Designing a minibinder against a Thermoplasma DUF302 protein

The target is a DUF302 domain-containing protein from Thermoplasma. Its binding site spans helices rich in charged side chains and neighbouring strands that contribute a hydrophobic patch.

Target sequence: MEEYVDIVSRYTFDETVSALDRIIRDRNLIRFAVFDHRMNAENIGLQMNNCIVFVFGNPAIGTIMMQRDPSLGIELPSKILIYELDHKTHVRFRPLSWKFDDTAATEAMNKLNSVVEAIARECAGMK

Starting binder, 81 residues: MDPESKALAQYLYNKNYAAYFLLGRSMSALRRLRKKKGRPMTEEEVREAFEEAFKRIAPMADISEEEQEIVLYILKKEFMQ

Predicted structure:
């Protein structure tokens, strides 16, 4: 069973987004895409709460896993969602839970999960 | 947006997302104000929207003077005409 990690940020939405962008850059990760759902909605005249997805990663780690199982391509690169609900800013991601036959791919997945959680906690103002 | 402004926005997106985010948050605020006022924005209104977004973003990310000038250039072009 795969479950989401959801953290309430100590910062505002704008601060949390800005922190996430800086953290990804400071860790020398690649920012592949950002999907700003509220901006996209606003562009066609619709309203919604602040909601943005960062897609980022290190191809070296992802490639180790996808060499074993290319179906993981739908789950990678890593994604962190920042959204507002009930006047709180949330940072949310889903750790990978995947079976590999070898130690290297399993260790890559565990490291990826640890790094993504560390990033999510840091942009939320947690230790 | 005109082609020059689109190209500058894409440059920010690729180079420093925090600067692109500053542009987007400022534009969102100015679109709402323009709709409310029913007229083009003044330079002071553009600057105020920029500063409000900047206050929240800049403590968390570095945005260079050049990037800030690009953001302001786009905002003035889009909202003062």
């Amino acid at each position: 069973m795969e479950e989401y990690v959801d953290i309430v940020s100590r910062y505002t939405f704008d601060e949390t987004v800005s922190a996430l962008d800086r953290i990804i850059r400071d860790r020398n990760l690649i920012r592949f895409a950002v999907f700003d759902h509220r901006m996209n909605a606003e562009n066609i005249g619709l309203q919604m709460n602040n909601c943005i997805v960062f897609v980022f990663g290190n191809p070296a780690i992802g490639t180790i896993m996808m060499q074993r199982d290319p179906s993981l391509g739908i789950e990678l690169p890593s994604k962190i969602l920042i959204y507002e609900l009930d006047h709180k800013t949330h940072v949310r991601f889903r750790p990978l839970s995947w079976k590999f036959d070898d130690t290297a791919a399993t260790e890559a997945m565990n490291k990826l999960n640890s790094v993504v959680e560390a990033i999510a906690r840091e942009c939320a103002g947690m230790k | 947006m005109d082609p020059e402004s689109k190209a500058l926005a894409q440059y920010l997106y690729n180079k420093n997302y925090a600067a692109y985010f500053l542009l987007g948050r400022s534009m969102s605020a100015l679109r709402r104000l323009r709709k409310k006022k029913g007229r083009p924005m003044t330079e002071e209104e553009v600057r105020e929207a920029f500063e409000e977004a900047f206050k929240r973003i800049a403590p968390m990310a570095d945005i260079s003077e050049e990037e800030q000038e690009i953001v302001l250039y786009i905002l003035k072009k889009e909202f003062m005409q």

All structures and binding outcomes here are computational predictions, and none comes from an assay.

At the start, the binder's second helix presents Tyr17, Phe21 and Arg25 to the target, with further contacts from its first and third helices and adjoining loops. Each trial makes swaps in the incumbent, the best binder design so far.

1. Problem: How does binding shift, if at all, with Arg25Leu, Ser28Asn and Ala61Met? Solution: Predicted binding shifts sharply downward, so the incumbent stays. Binder Arg25 normally forms a salt bridge with target Asp14 and a hydrogen bond with target Asn50, neither of which a leucine side chain can supply. Binder Ser28 bonds to target Glu42, while Ala61 only grazes the site. The variant cannot be placed reliably, so blaming the lost arginine is only an inference.

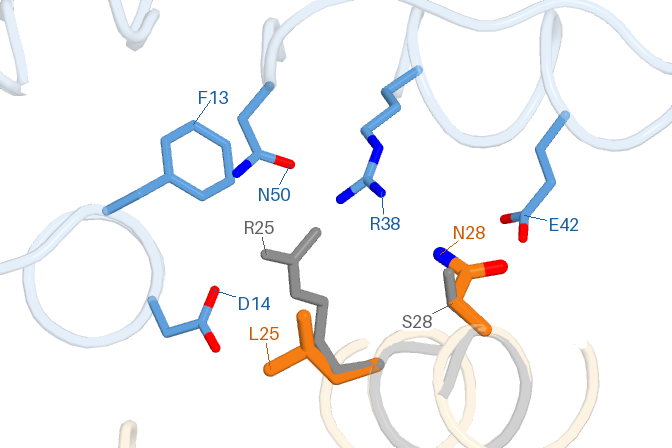
Arg25Leu and Ser28Asn laid onto the incumbent's pose near target Asp14, Glu42 and Asn50, with old side chains gray, new ones orange and target residues blue. In every panel, a dashed line is a polar contact in that particular model; the text goes by what most predictions agree on, which may be fewer bonds.

2. Problem: Do Tyr20Trp, Phe21Leu and Arg25Val favour binding or disfavour it? Solution: They strongly disfavour it in the prediction and are dropped. In the incumbent, Tyr20 brushes target Met39, and Phe21 rests against target Phe13, Asp14 and Val17. No dependable complex emerges with the swaps. Giving up an aromatic ring and the arginine's charge together plausibly weakens the hold around target Asp14.

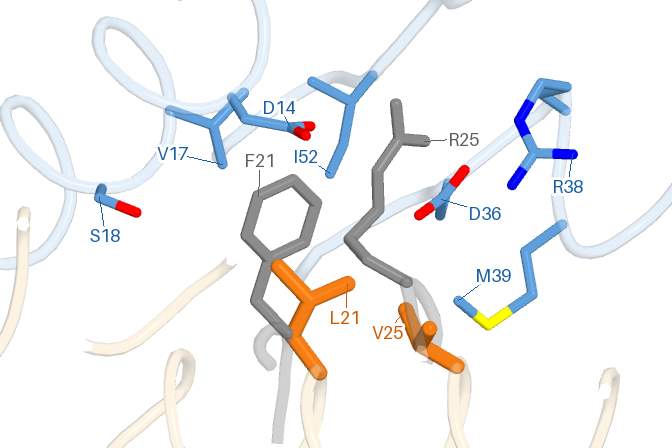
Phe21Leu and Arg25Val with target Asp14, Val17, Ser18 and Arg38.

3. Problem: What do Ile57Val and Ala61Thr do to affinity? Solution: They raise predicted affinity, and both enter the incumbent. Binder Ile57 lies against target Ser18, whereas the smaller Val57 makes a backbone hydrogen bond with it. Where alanine had only glancing contact, binder Thr61 settles against that serine and hydrogen-bonds to target Arg25. A small side chain with a hydroxyl may suit this polar surface, though either swap could supply the gain.

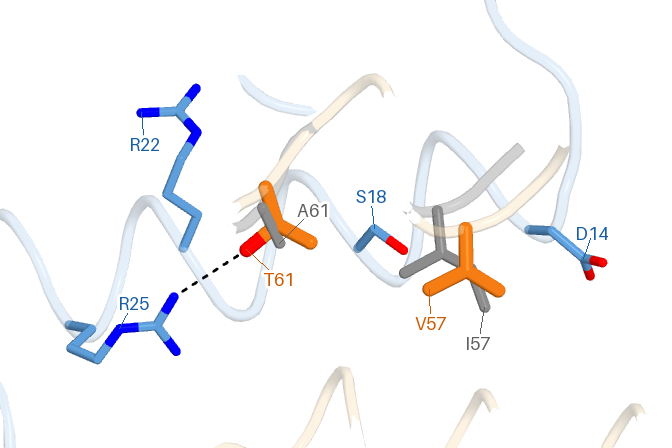
Ala61Thr and Ile57Val with target Asp14, Ser18, Arg22 and Arg25.

4. Problem: Does the binder bind better with Tyr17Lys and Met60Thr? Solution: No, it is predicted to bind far worse, and neither is kept. Binder Tyr17 nestles against target Asp21, Arg31, Val34, Ile52 and Phe54, while binder Met60 covers target Tyr11, Glu15, Ser18 and Ala19. The variant has no trustworthy placement, but a charged, flexible lysine seems a poor substitute for a ring on a largely hydrophobic patch.

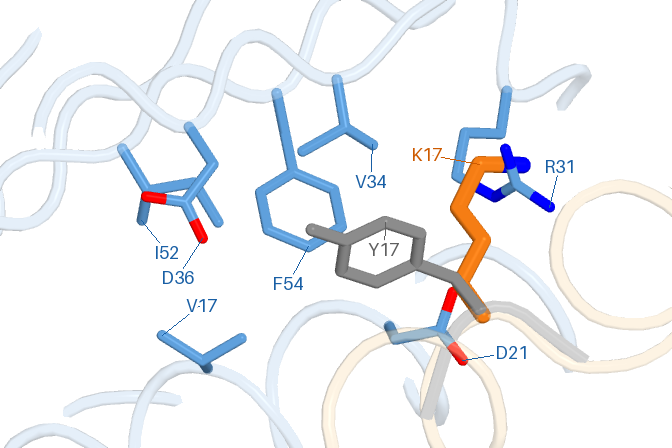
Tyr17Lys laid onto the incumbent's pose near target Asp21, Val34, Ile52 and Phe54.

5. Problem: Is the combination of Asn14Tyr, Tyr17Val and Ser28Lys affinity-enhancing, affinity-reducing or affinity-neutral? Solution: Strongly affinity-reducing, as modelled, so the incumbent stands. Binder Asn14 only skims target Arg31, while binder Ser28 now hydrogen-bonds to target Arg38 and Glu42. The new contacts are uncertain. Valine may be too short to fill the tyrosine's place, and lysine could bring its positive charge near target Arg38.

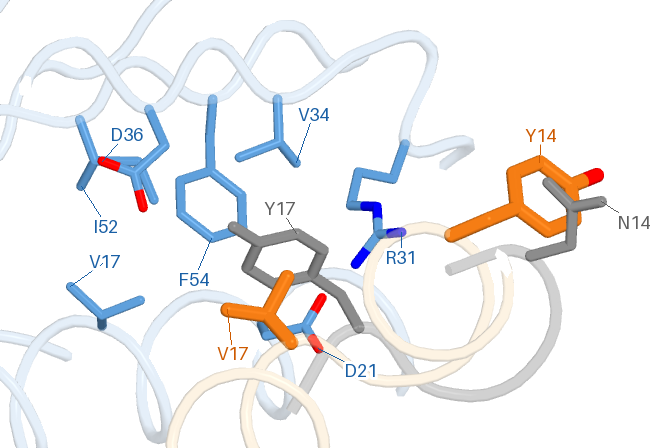
Tyr17Val and Asn14Tyr with target Arg31, Val34, Ile52 and Phe54.

6. Problem: Which way, if any, does binding shift with Phe21Ser and Met60Arg? Solution: Computed binding shifts far downward, and the pair is set aside. Serine cannot reproduce the phenyl ring's packing against target Phe13, Asp14, Val17 and Ile52. Arginine adds charge where methionine meets target Tyr11 and Glu15. With no reliable structure for the variant, this trial alone cannot separate their effects.

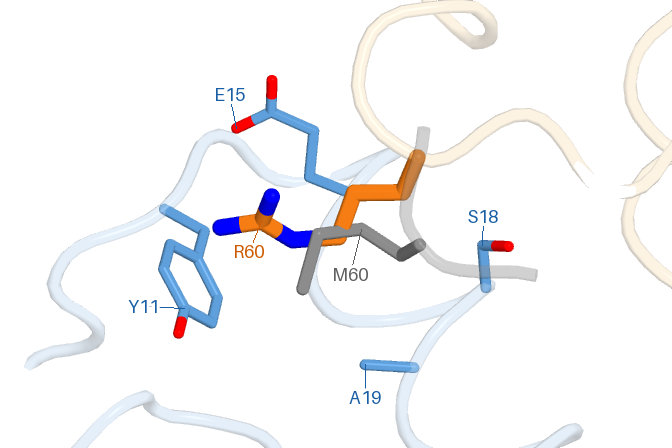
Met60Arg with target Tyr11, Glu15, Ser18 and Ala19.

7. Problem: Do Phe21Asn and Arg56Gln favour binding or disfavour it? Solution: They heavily disfavour predicted binding and are discarded. Binder Asn21 hydrogen-bonds to target Asp14 but gives up the ring's packing. Binder Gln56 only grazes target Asp14 and Glu15, losing the arginine's salt bridge to the aspartate. Other contacts rearrange too. The new hydrogen bond apparently cannot repay the combined loss of hydrophobic contact and charge pairing.

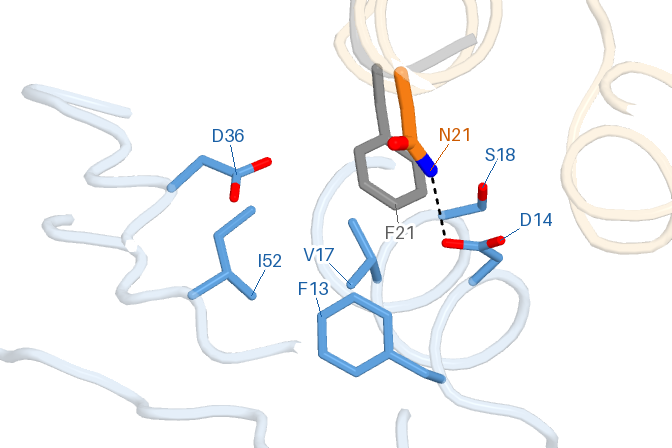
Phe21Asn with target Phe13, Asp14, Val17 and Ile52.

8. Problem: What do Arg32Pro and Met60Arg do to affinity? Solution: They raise computed affinity, and both are carried forward. Binder Arg32 sits near the like-charged target Arg38, whereas Pro32 has no lasting target contact. Binder Arg60 keeps most of methionine's packing and adds a salt bridge to target Glu15 and a backbone hydrogen bond to target Arg22. Less repulsion, new attraction or both may explain the gain. Since Met60Arg is tolerated here, Phe21Ser becomes the likelier cause of the drop in trial 6.

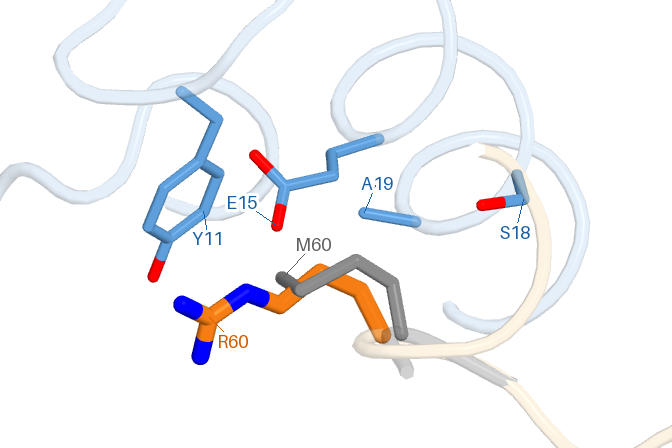
Met60Arg beside target Tyr11, Glu15, Ser18 and Ala19.

9. Problem: Does the binder bind better with Ser28Glu and Thr61Ile? Solution: No, much worse by prediction, so the incumbent holds. Binder Ser28 hydrogen-bonds to target Glu42, which could repel an incoming glutamate. Binder Thr61 sits against target Ser18 and Arg22, where isoleucine would add bulk and remove a hydroxyl. Both explanations are tentative because the variant finds no convincing binding position.

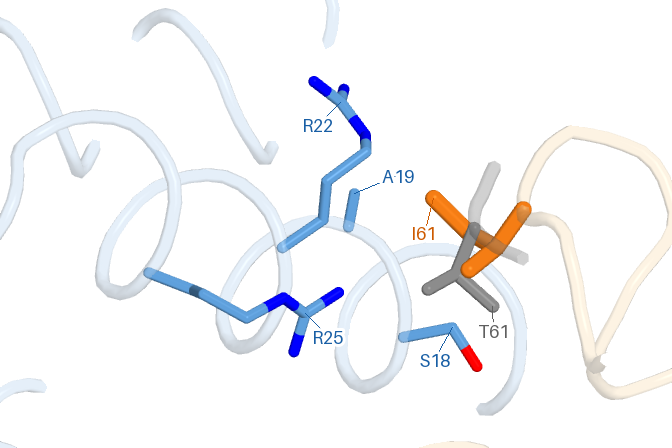
Thr61Ile with target Ser18, Ala19, Arg22 and Arg25.

10. Problem: Are Tyr17Phe, Arg56Glu and Pro59Met together affinity-enhancing, affinity-reducing or affinity-neutral? Solution: Greatly affinity-reducing in the model, and none is retained. Binder Phe17 preserves tyrosine's contacts, and Met59, like proline, leans on target Glu15. Binder Glu56, however, replaces a salt bridge with a negative charge near target Asp14. That reversal is the likeliest cause, although binder Asn16 also loses its hydrogen bond to target Arg25.

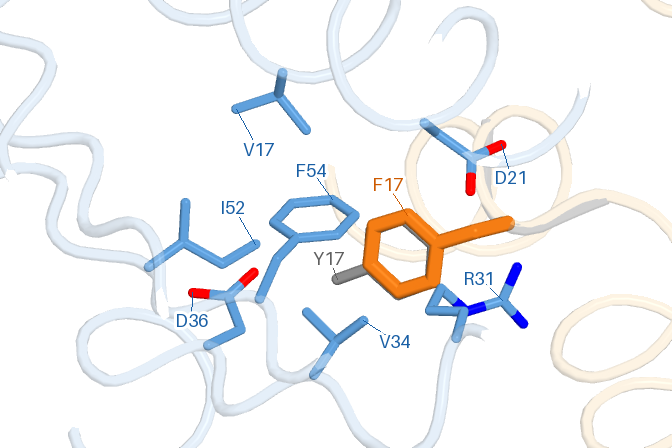
Tyr17Phe with target Asp21, Arg31, Val34, Ile52 and Phe54.

11. Problem: How does binding shift, if at all, with Phe21Met, Pro59Thr and Arg60Ile? Solution: Modelled binding shifts steeply downward, leaving the incumbent in place. Binder Met21 reaches target Ser18 but loses target Phe13. Binder Thr59 gains a hydrogen bond to target Glu15, while Ile60 forfeits the salt bridge to it. Hydrogen bonds also disappear at binder Tyr13, Asn16 and Ala18 as others form, suggesting a broader change in fit that cannot be pinned on one swap.

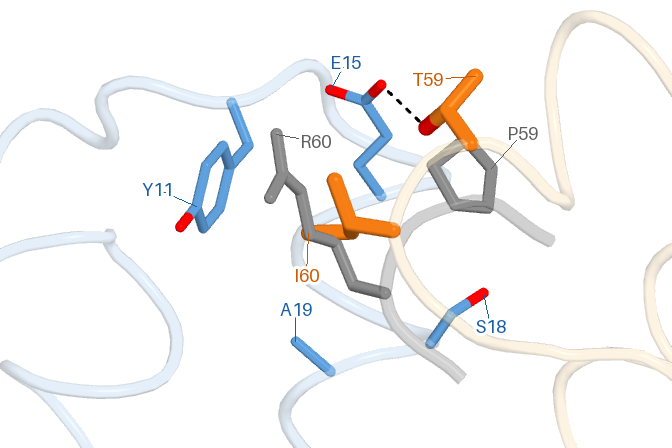
Arg60Ile and Pro59Thr with target Tyr11, Glu15, Ser18 and Ala19.

12. Problem: Do Tyr17His and Arg25His favour binding or disfavour it? Solution: They are expected to disfavour it severely and are left behind. The variant's placement is unresolved. Histidine is smaller and more polar than tyrosine, so it may cover target Val34, Ile52 and Phe54 poorly. It is also shorter than arginine and usually uncharged, making it an unlikely salt-bridge partner for target Asp14.

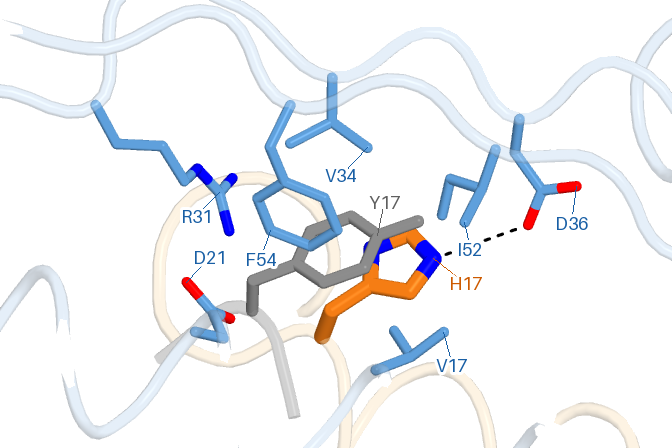
Tyr17His with target Asp21, Val34, Ile52 and Phe54.

13. Problem: What do Tyr17Phe and Arg25Lys do to affinity? Solution: They reduce predicted affinity, so the incumbent continues. Binder Phe17 keeps the hydrophobic contacts but loses touch with target Arg31. Binder Lys25 still pairs with target Asp14, yet lacks arginine's packing against target Phe13 and hydrogen bond to target Asn50. Arginine's broad, flat end may therefore offer more than charge, though the swap is not tested alone.

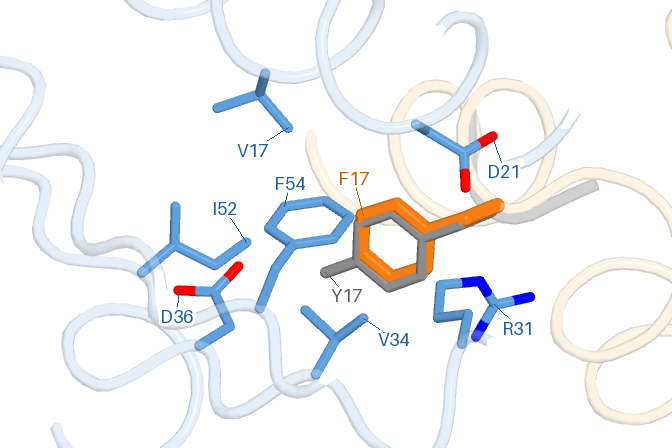
Tyr17Phe beside target Asp21, Arg31, Val34 and Phe54.

14. Problem: Does the binder bind better with Asn14Asp, Ser26Thr and Arg31Lys? Solution: Yes, it is predicted to bind better, and all three join the incumbent. Binder position 14 skims target Arg31 before and after, and position 26 has no persistent target contact in either form. Binder Lys31 brushes target Asn43, where arginine also brushed target Glu42. These contacts do not explain the gain.

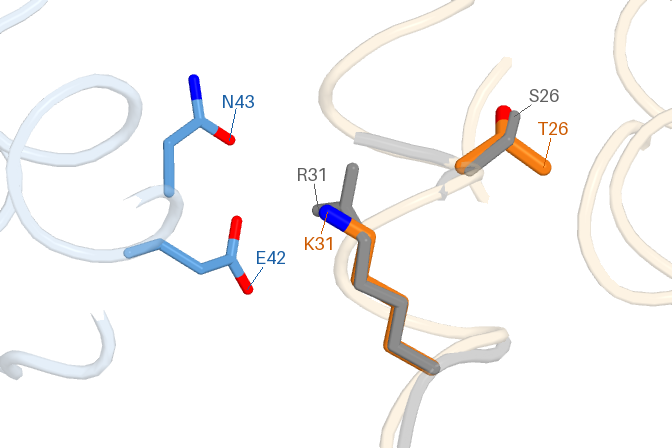
Arg31Lys and Ser26Thr with target Glu42 and Asn43.

15. Problem: Is the pair Lys31Tyr and Arg60Tyr affinity-enhancing, affinity-reducing or affinity-neutral? Solution: Strongly affinity-reducing, as computed, and it is not adopted. Binder Tyr31 trades a light touch on target Asn43 for packing against target Glu42. Binder Tyr60 keeps arginine's packing and adds contacts with target Ser18 and Arg22. The added contacts do not account for the decline, but removing positive charges near target Glu15 and Glu42 might.

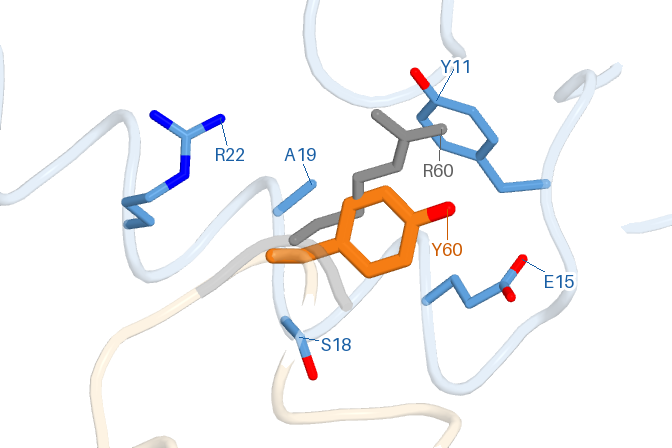
Arg60Tyr with target Tyr11, Glu15, Ser18, Ala19 and Arg22.

16. Problem: Which way, if any, does binding shift with Pro59Ser and Asp62Ser? Solution: Predicted binding shifts downward, and the incumbent remains. Binder Ser59 hydrogen-bonds to target Glu15, which proline now only grazes, but Ser62 loses aspartate's salt bridge to target Arg22. The cost could come from the missing negative charge or from a loop made more flexible without proline.

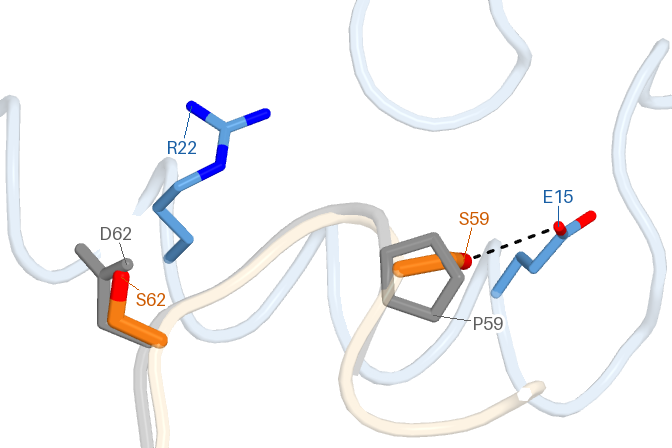
Pro59Ser and Asp62Ser with target Glu15 and Arg22.

17. Problem: Do Tyr17Phe and Asp62Glu favour binding or disfavour it? Solution: Neither, it seems, as predicted binding is about the same and the incumbent is kept. Binder Phe17 matches tyrosine's packing, suggesting that the hydroxyl matters little and that the accompanying swaps drive the losses in trials 10 and 13. Binder Glu62 loses the salt bridge to target Arg22 while staying negative. That bridge alone therefore seems unlikely to explain trial 16.

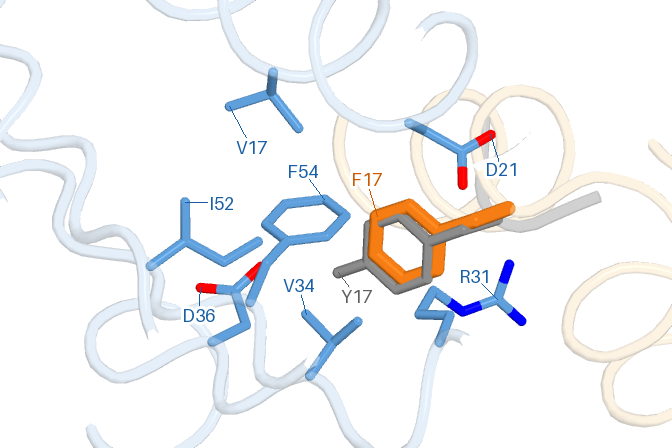
Tyr17Phe among target Asp21, Arg31, Val34, Ile52 and Phe54.

18. Problem: What do Tyr20Trp and Arg56Leu do to affinity? Solution: They reduce modelled affinity and are not kept. Binder Trp20 makes fuller contact with target Met39 than tyrosine does. Binder Leu56 still lies against target Asp14 and gains a backbone-to-backbone hydrogen bond with target Glu15, but the salt bridge is gone. Alongside the glutamine and glutamate variants, this suggests that position 56 benefits from positive charge.

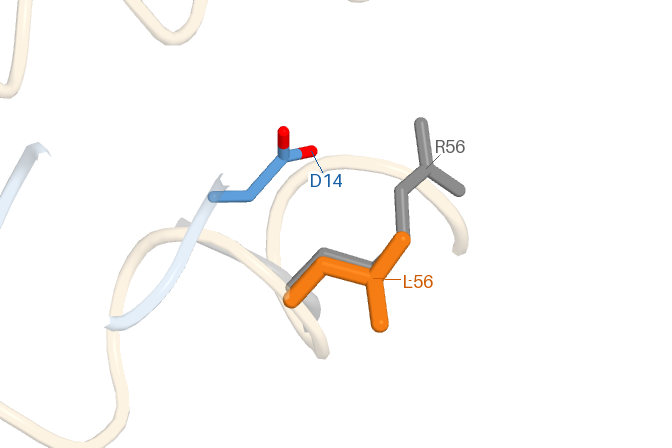
Arg56Leu with target Asp14.

The best design overall is the incumbent from trial 14, carrying Asn14Asp, Ser26Thr, Arg31Lys, Arg32Pro, Ile57Val, Met60Arg and Ala61Thr. It is predicted to bind far better than the start, and its interface is modelled with confidence.

Final sequence: MDPESKALAQYLYDKNYAAYFLLGRTMSALKPLRKKKGRPMTEEEVREAFEEAFKRVAPRTDISEEEQEIVLYILKKEFMQ

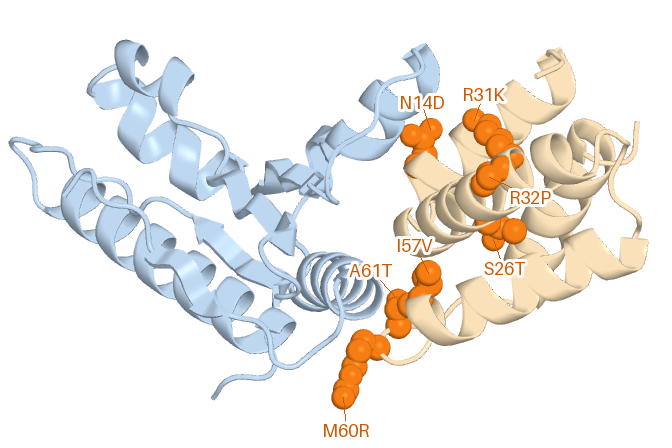
The whole final complex, with the target pale blue, the binder pale orange and side chains that differ from the start as orange spheres.

What does this target want from a binder? Because the swaps come in groups, each preference is an inference. The predictions favour large aromatic side chains at the binder's centre: tyrosine or phenylalanine at 17 against target Val34, Ile52 and Phe54, and phenylalanine at 21 against target Phe13 and Val17. They also favour arginines at binder positions 25 and 56, both paired with target Asp14.

Around that core, they favour binder Ser28 beside target Glu42, the compact Val57 and Thr61 beside target Ser18, and Arg60 near target Glu15, in a loop that keeps Pro59 and an acidic residue at 62. They disfavour smaller or more polar replacements for the central rings, loss of either arginine at target Asp14, and like charges facing target Asp14, Arg38 or Glu42.